Scientist: The target is a Sushi domain-containing protein from Colubroidea, possibly just one domain of it. The site is chemically mixed: aromatic rings and other greasy surface sit among acidic side chains, beside strands with backbone groups free to pair. How does one small protein satisfy all of that? Here are the target and the 73-residue starting minibinder.

Target sequence: MDFPLCISVRGKNCSGPPRTENGDITTLSEKLYRSGSSVEFRCQTYYAMEGQNRSFCDNGTWTKVPICLDPCVISRTELESQKIDVKDEIDVPENIFIQRGHSIELTCKTGYVLEAYSSQSAFVIQCDGTPSVIPKCKGDFKRLIL
Starting design: DAYYYDDDGNRYLMQPQSNGSIRFWYYDRDRDEYRLFFSFRRENQEEYLYRKDGYLYYRDYQNRRTYRFRRIQ

A model of the two together, with the target as the first chain:
């Protein structure tokens, strides 16, 4: 049987704010919280939140905290080795973070095309919680002939 | 801890944490309190959060936006 939790407005205080990995509460912390009060979480930059962003103090016990999901990480060095640039970006950091549920536009370097679609050089990588698969670029045979 | 302004005069507080992360708070005038603006792990901070010519910059590559802050003495 599933039903919503009720939050007691009368009850024991909760000590300290609850914590979640890679996230922070959005207000300065207090030592004690009254029953019925709450704190709001925000994940660190690029971490996506799963679950409810508030935890309530219910008679001395905090309700469930959200989870901050890991971003995808792409190495600039790896992209360079595979002849890939980030589309429309010149100054790219070594570690490129992409939030879960977001995407990044990539392109083969000038003179290269996708191995799988030799008429195409641009592509998009989605961050969905699985390891990102970076397609390979190859030299454009039209350029090599000429 | 250190205090900053942006170009519009909004006030911010930078709060390094013992675990190596940094919390960056903005002052919410309507609530008269600091509220979390963002927080970031230090592992690659220098590529995203850097100092130049007396300013602090935060570069958000995903949204193609750069924030500039100046320190308050």
């Amino acid at each position: 049987m599933d039903f919503p939790l009720c939050i007691s407005v009368r009850g024991k205080n909760c000590s300290g704010p609850p914590r979640t990995e890679n996230g922070d509460i959005t207000t300065l912390s207090e030592k004690l919280y009254r029953s019925g009060s709450s704190v709001e979480f925000r994940c660190q930059t690029y971490y996506a939140m799963e679950g409810q962003n508030r935890s309530f103090c219910d008679n001395g016990t905090w309700t469930k905290v959200p989870i901050c999901l890991d971003p995808c990480v792409i190495s600039r060095t790896e992209l360079e080795s595979q002849k890939i640039d980030v589309k429309d970006e010149i100054d790219v950091p070594e570690n490129i973070f992409i939030q879960r549920g977001h995407s990044i536009e990539l392109t083969c370097k000038t003179g290269y095309v996708l191995e799988a679609y030799s008429s195409q050089s641009a592509f998009v990588i989605q961050c969905d919680g699985t390891p990102s698969v970076i397609p390979k670029c190859k030299g454009d045979f039209k350029r090599l002939i000429l | 801890d250190a205090y900053y302004y942006d170009d519009d005069g909004n006030r911010y507080l930078m709060q390094p944490q013992s675990n190596g992360s940094i919390r960056f708070w903005y002052y919410d005038r309507d609530r008269d309190e600091y509220r979390l603006f963002f927080s970031f792990r230090r592992e690659n901070q220098e590529e995203y959060l850097y100092r130049k010519d007396g300013y602090l910059y935060y570069r958000d590559y995903q949204n193609r936006r750069t924030y500039r802050f100046r320190r308050i003495q």

Colleague: Every structure here is modelled, and anything we call a binding effect is a computed prediction, not a measurement. At the start, the binder's strands 3 and 4 line up near target Asp24 to Leu28 and Arg42, its helix 1 covers Pro93 to Phe97, and its Arg59 and Arg64 face Asp91 and Glu89.

Scientist: Take Y61W first. Tyr61 sits in a binder loop and rests only on the target's Pro93. What does Trp do there?

Colleague: This design is expected to be a stronger binder than the start, so it becomes the incumbent. Trp61 lies against target Glu89 and Val92 as well as Pro93, and the binder's Asp60 gains a hydrogen bond to Tyr46. The larger aromatic surface probably covers more of this patch.

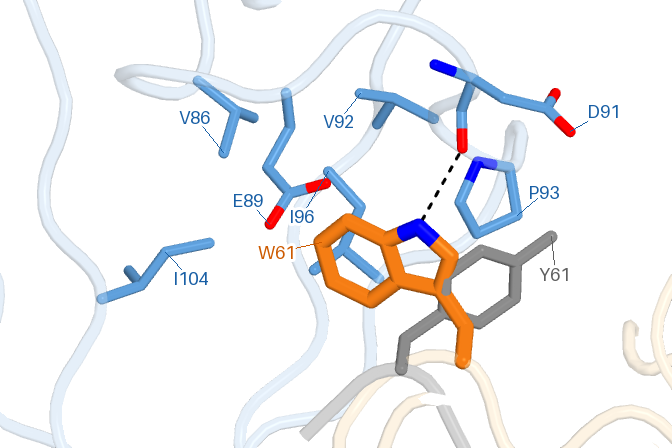
Y61W, with the old side chain in gray, the new one in orange and target residues Val86, Glu89, Asp91, Val92, Pro93, Ile96 and Ile104 in blue. These views use one predicted model apiece and draw its polar contacts as dashes; the text counts only contacts that most of the models share.

Scientist: Next, four together: L36I, F40Y, R41N and R59K. Leu36, on strand 4, packs on target Thr26 and pairs through its backbone with Thr26 and Arg42. Phe40 and Arg41 make only slight contact, while Arg59 bonds to Asp91 by charge and through that residue's backbone.

Colleague: The prediction drops sharply: a much weaker binder, and the incumbent stands. Yet Ile36 keeps its pairing, Asn41 gains a backbone hydrogen bond to target Gln44, and Lys59 keeps the salt bridge while losing the bond to Asp91's backbone. Those contacts don't account for so large a fall, and no one substitution can be blamed.

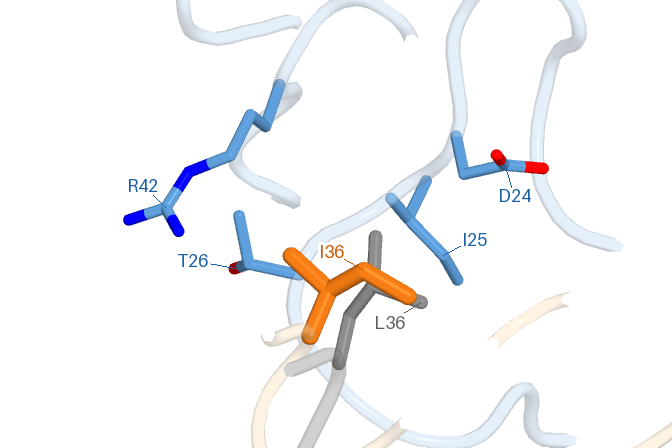
L36I, shown with target residues Asp24, Ile25, Thr26 and Arg42.

Scientist: Then Y34H, F37W, E47Y and R64N. Tyr34 brushes target Thr26 to Leu28, and Phe37 bonds to Arg42 through its backbone. On the helix, Glu47 packs on Pro93 and Glu94 and bonds to Glu94's backbone; Arg64 forms a salt bridge with Glu89.

Colleague: Again, this is expected to be a much weaker binder, and it is set aside. His34 loses steady contact, Trp37 keeps the backbone bond, Tyr47 shifts onto Asn95, and Asn64 only grazes Glu89. Losing the charge opposite Glu89 may contribute, but the four arrive together.

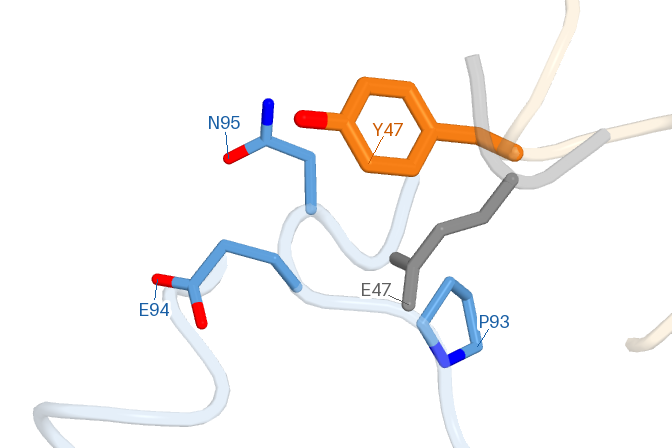
E47Y, shown with target residues Pro93, Glu94 and Asn95.

Scientist: What about W25Y, F40L, N44M and E47D? Trp25 covers target Thr26, Thr27 and Leu28; Phe40 grazes Gln44 and Thr45; Asn44 packs on Asn95 and bonds to it through its backbone; Glu47 is as before.

Colleague: The combination is expected to be a stronger binder and takes over as the incumbent. Tyr25 keeps only Leu28, but Leu40 now packs on Thr45, Met44 reaches Tyr46, Tyr47 and Phe97, and Asp47 adds hydrogen bonds to Asn95. A nonpolar Met plausibly suits those rings, though the gain belongs to the set.

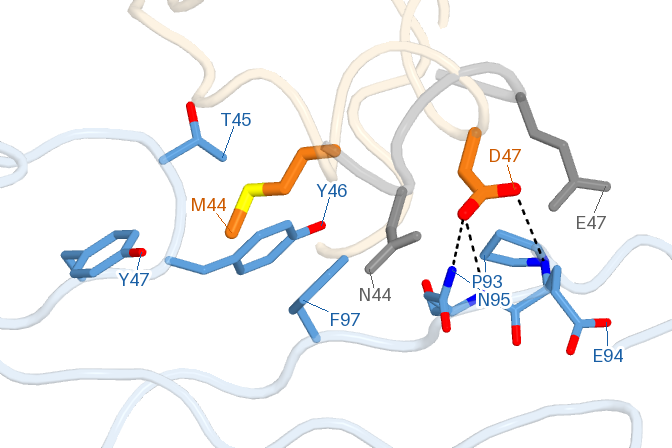
E47D and N44M, shown with target residues Thr45, Tyr46, Tyr47, Pro93, Glu94, Asn95 and Phe97.

Scientist: Does position 61 still need its Trp? W61Y tests that. In this incumbent, Trp61 packs on target Val86, Glu89, Pro93, Ile96 and Ile104, and bonds to Asp91's backbone.

Colleague: The two are expected to bind about equally well, so the incumbent stays. Tyr61 retains only Pro93, a loss that the prediction hardly registers. Trp's benefit may therefore depend on what surrounds it, and either aromatic seems acceptable here.

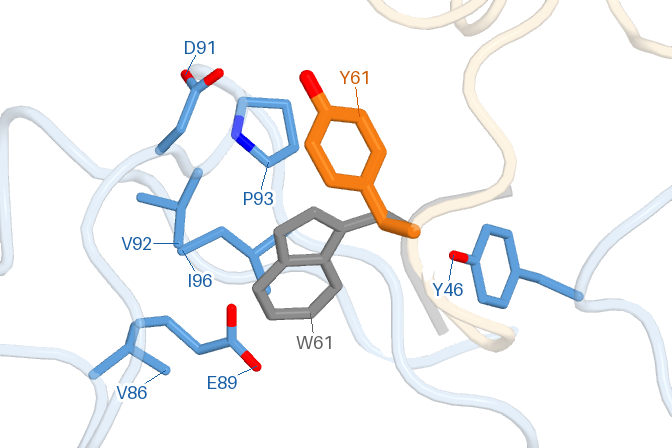
W61Y, shown with target residues Tyr46, Val86, Glu89, Asp91, Val92, Pro93 and Ile96.

Scientist: Another set: R35Y, F37Y, R41W and Y48S. Arg35 pairs with target Glu40, Phe37 brushes Arg42, and Arg41 packs on and hydrogen-bonds to Tyr47. Tyr48, on the helix, covers Tyr46, Pro93 and Phe97 and bonds to Asn95's backbone.

Colleague: Expect a much weaker binder; nothing carries forward. Tyr35 merely grazes Thr26, Tyr37 makes a backbone bond to Arg42, and Trp41 turns to Asn22 and Gln44. Ser48 keeps just a slight touch on Tyr46. So small a side chain can't replace Tyr's aromatic surface, which may be part of the loss.

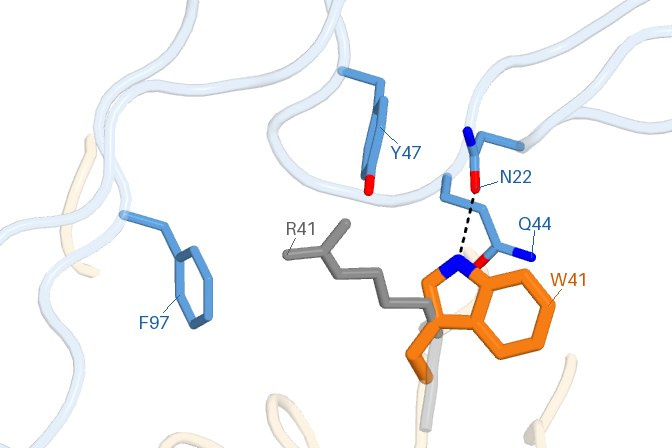
R41W, shown with target residues Asn22, Gln44, Tyr47 and Phe97.

Scientist: And R23Y, S39H, M44L and W61L? Arg23 packs on and pairs with target Asp24. Ser39 hydrogen-bonds to Asp24 while its backbone pairs with Thr45. Met44 and Trp61 hold the aromatic and greasy patches already described.

Colleague: This one is also expected to be a much weaker binder than the incumbent, which remains. Tyr23 still bonds to Asp24 but without a charge, and His39 packs on Gly23, Cys43 and Gln44. Leu44 gives up Tyr47, and Leu61 barely meets Tyr46 and Pro93. Lost charge pairing and lost aromatic surface are both plausible causes, not separable here.

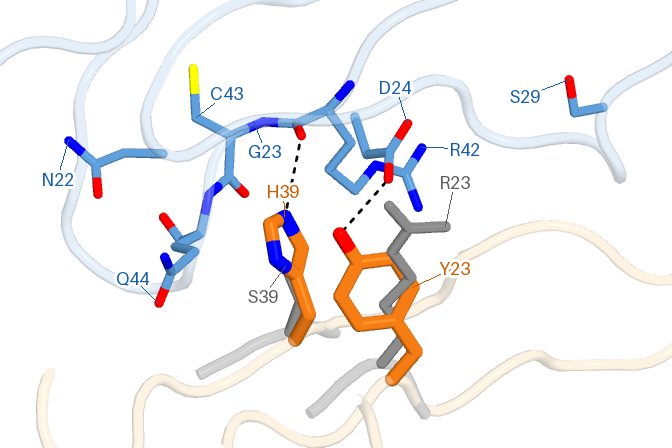
S39H and R23Y, shown with target residues Asn22, Gly23, Asp24, Ser29, Arg42, Cys43 and Gln44.

Scientist: D30R reverses a charge in a binder loop, where Asp30 has no steady contact with the target. Does that matter?

Colleague: Hardly: the design is expected to bind about as well as the incumbent, which is kept. Arg30 finds no steady partner either, so the likely reason is simply that this position lies outside the interface.

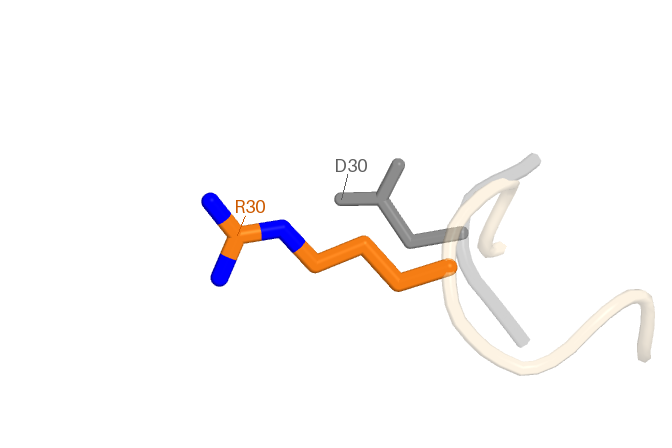
D30R, with no target residue close enough to be drawn.

Scientist: L36F changes only the strand residue that packs on target Thr26 and pairs through its backbone with Thr26 and Arg42. Is a bigger greasy group useful?

Colleague: It is expected to be a much weaker binder, and since it is a single substitution, the loss is its own. Phe36 packs on Thr26 and Arg42 but drops the backbone bond to Arg42, and the neighboring Ser39 loses Asp24. The extra bulk probably disturbs the strand's fit. The incumbent stands.

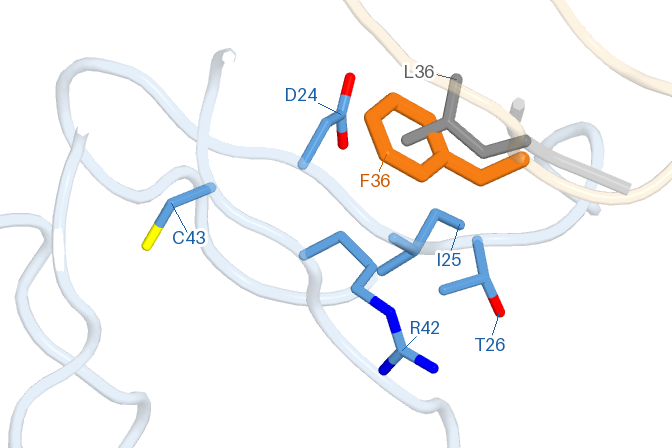
L36F, shown with target residues Asp24, Ile25, Thr26, Arg42 and Cys43.

Scientist: R35G removes a whole side chain, along with its salt bridge to target Glu40. How costly is that?

Colleague: Little changes; it is expected to match the incumbent closely, without replacing it. Gly35 only skims Thr26. In this setting, the charge pair with Glu40 appears to add little.

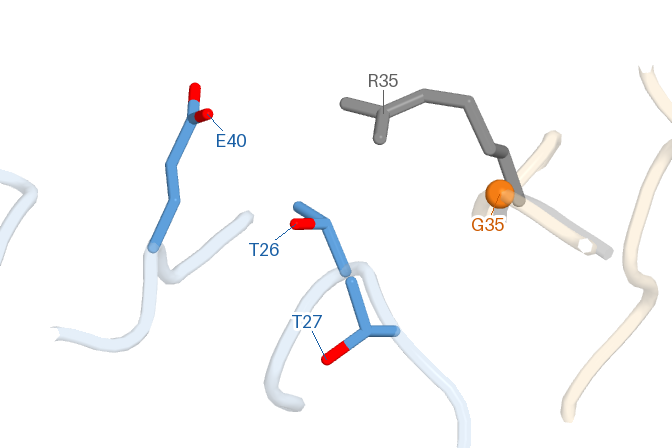
R35G, shown with target residues Thr26, Thr27 and Glu40.

Scientist: R41A also trims an arginine, this one in a loop, where it packs on and hydrogen-bonds to target Tyr47.

Colleague: Here the trimmed version is expected to be a stronger binder, and it becomes the incumbent. Ala41 scarcely contacts Gln44 and Tyr47, but the binder's Glu43 now hydrogen-bonds to Tyr47 and Asp60 to Tyr46. The smaller side chain may leave Glu43 room to reach Tyr47.

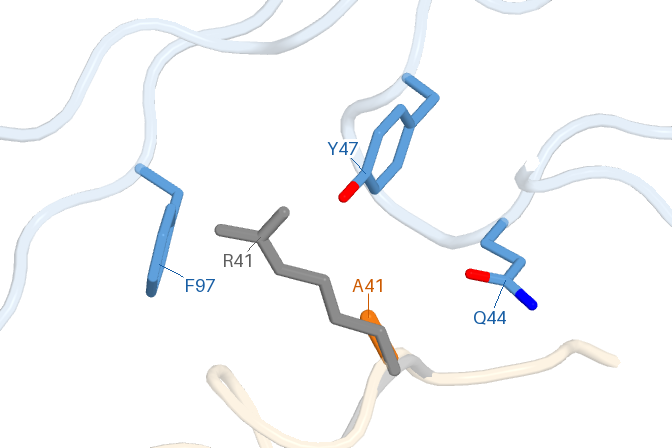
R41A, shown with target residues Gln44, Tyr47 and Phe97.

Scientist: From there, R23K, S39N, D47K and D60V. Arg23 and Ser39 both engage target Asp24, Asp47 holds Pro93, Glu94 and Asn95, and Asp60 bonds to Tyr46.

Colleague: The forecast is a much weaker binder, so the incumbent is unchanged. The model can't settle on a trustworthy placement of this version against the target, so there are no new contacts to interpret. Nor can the loss be assigned to any of the four.

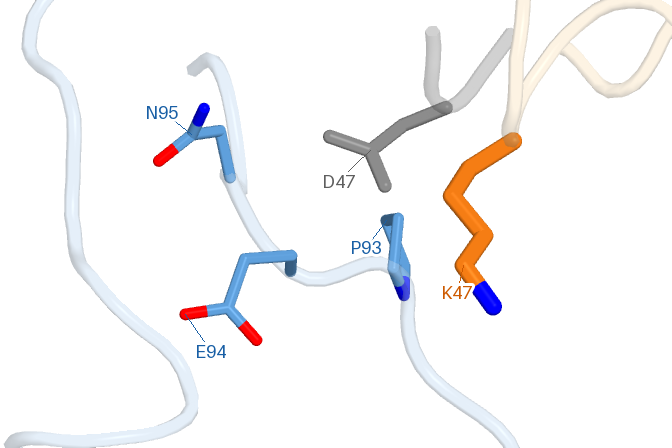
D47K, shown with target residues Pro93, Glu94 and Asn95.

Scientist: Consider R23F, F37Y, Q62N and R64E. Arg23 pairs with target Asp24, Phe37 bonds to Arg42 through its backbone, and Arg64 pairs with Glu89. Gln62 packs on Tyr46, bonds to it through its backbone, and reaches Gln99 with its side chain.

Colleague: Much weaker binding is expected, and the incumbent stays. Phe23 still packs on Asp24 but has no charge to offer, Tyr37 keeps its bond, and Asn62 swaps Gln99 for His102. Glu64 places a negative charge near Glu89, where repulsion is a likely contributor, though not an isolated one.

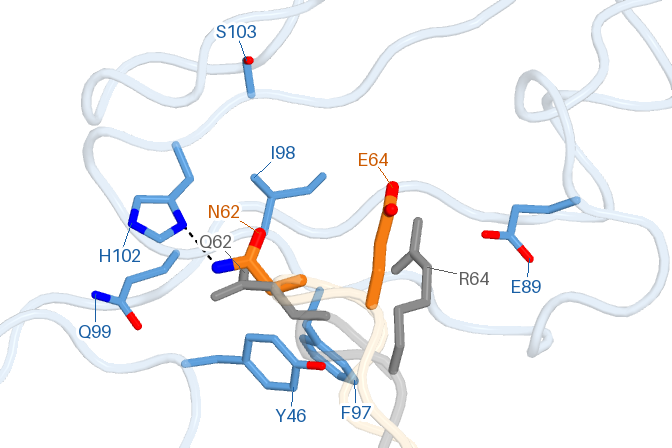
Q62N and R64E, shown with target residues Tyr46, Glu89, Phe97, Ile98, Gln99, His102 and Ser103.

Scientist: R59Q is a cleaner test of charge. Arg59, on strand 6, packs on target Asp91, forms a salt bridge with it and bonds to its backbone.

Colleague: It is expected to be a weaker binder, plainly though not drastically, and the incumbent holds. Gln59 has no steady contact, and the hydrogen bonds from Asp60 and Trp61 to Tyr46 vanish too. A neutral side chain can't form the charge pair with Asp91, which probably explains much of the loss.

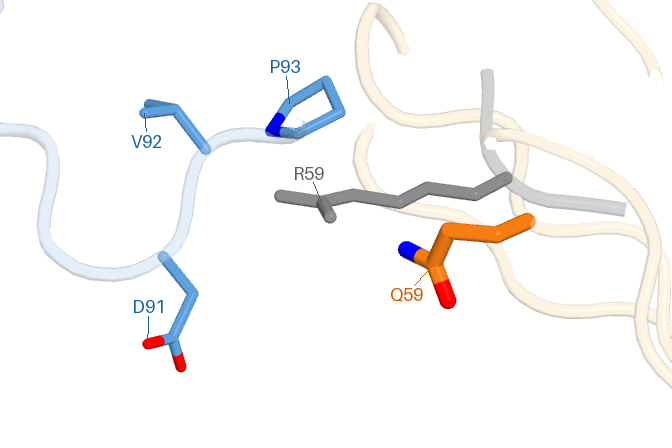
R59Q, shown with target residues Asp91, Val92 and Pro93.

Scientist: Now Y25W, A41R, M44N and D47Q, three of which restore starting residues. Tyr25 packs on target Leu28, Ala41 makes slight contact, Met44 covers Tyr46, Tyr47 and Phe97, and Asp47 holds Pro93 to Asn95.

Colleague: The result is expected to be a much weaker binder than the incumbent, which remains. Trp25 regains Thr26 and Thr27, and Arg41 regains Tyr47, but Glu43 loses its bond there. Asn44 keeps only Phe97, and Gln47 lets go of Glu94. Wider contact at 25 evidently doesn't compensate; which change hurts most is unclear.

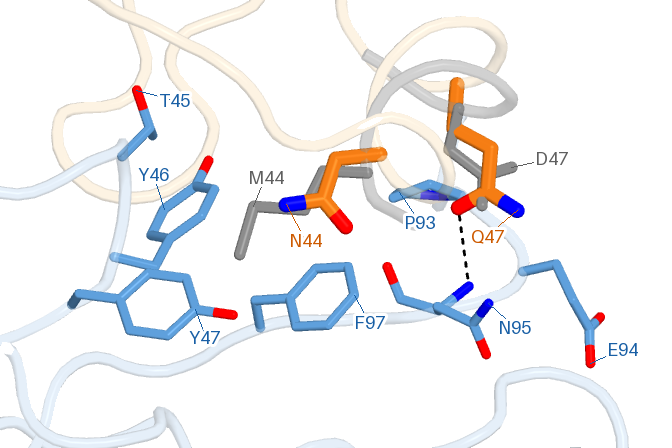
D47Q and M44N, shown with target residues Thr45, Tyr46, Tyr47, Pro93, Glu94, Asn95 and Phe97.

Scientist: Then test M44N alone, taking Met44 off target Tyr46, Tyr47 and Phe97.

Colleague: Alone, it is still expected to be a much weaker binder, and the incumbent stands. Asn44 packs on Phe97 and bonds to Thr45's backbone, but leaves both tyrosines, while Asp47 loses its bonds to Asn95. A small polar side chain likely covers the rings poorly.

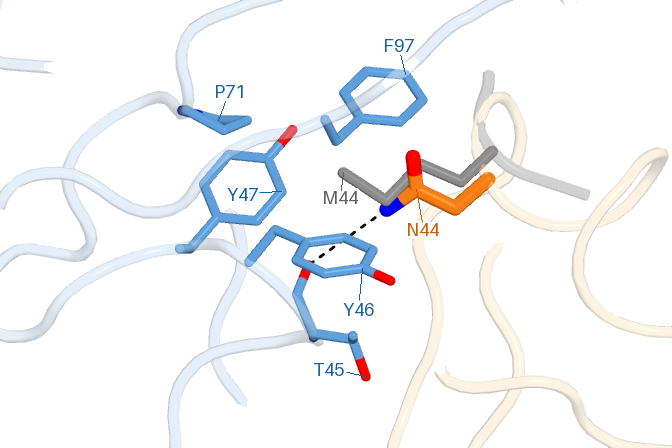
M44N, shown with target residues Thr45, Tyr46, Tyr47, Pro71 and Phe97.

Scientist: So which design comes out best overall?

Colleague: The one completed by R41A, which also carries Y61W, W25Y, F40L, N44M and E47D. It is expected to be a far stronger binder than the start, with a confidently modelled interface.

Best design: DAYYYDDDGNRYLMQPQSNGSIRFYYYDRDRDEYRLFFSLAREMQEDYLYRKDGYLYYRDWQNRRTYRFRRIQ

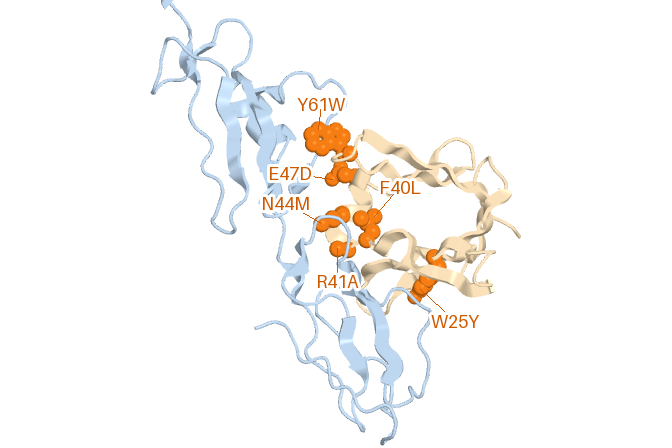
The whole final complex, with the target in pale blue, the binder in pale orange and the side chains that differ from the start as orange spheres.

Scientist: What does this target want from a binder, then?

Colleague: The predictions favor a nonpolar Met at 44 against Tyr46, Tyr47 and Phe97, Leu at 36 on the pairing strand, and Arg at 59 facing Asp91. Single substitutions support all three: avoid Asn at 44, Phe at 36 and Gln at 59. They also favor a small residue at 41, where Ala beats Arg. At 61, Trp or Tyr serves about equally in the one direct comparison; Leu appears only in a losing group.

Other advice is more tentative, because those changes came in groups. It favors keeping Arg23 and Ser39 near Asp24, Asp47 and Tyr48 over Pro93 to Phe97, Gln62 by Tyr46 and Gln99, and Arg64 opposite Glu89, where a negative charge looks unwise. Tyr25 and Leu40 belong to the best design, but their own shares are unknown. Positions 30 and 35 seem tolerant, so they are places to adjust other properties. Above all, more contact isn't automatically better: Phe36 touches more of the target than Leu36 does, yet is predicted to bind far less well.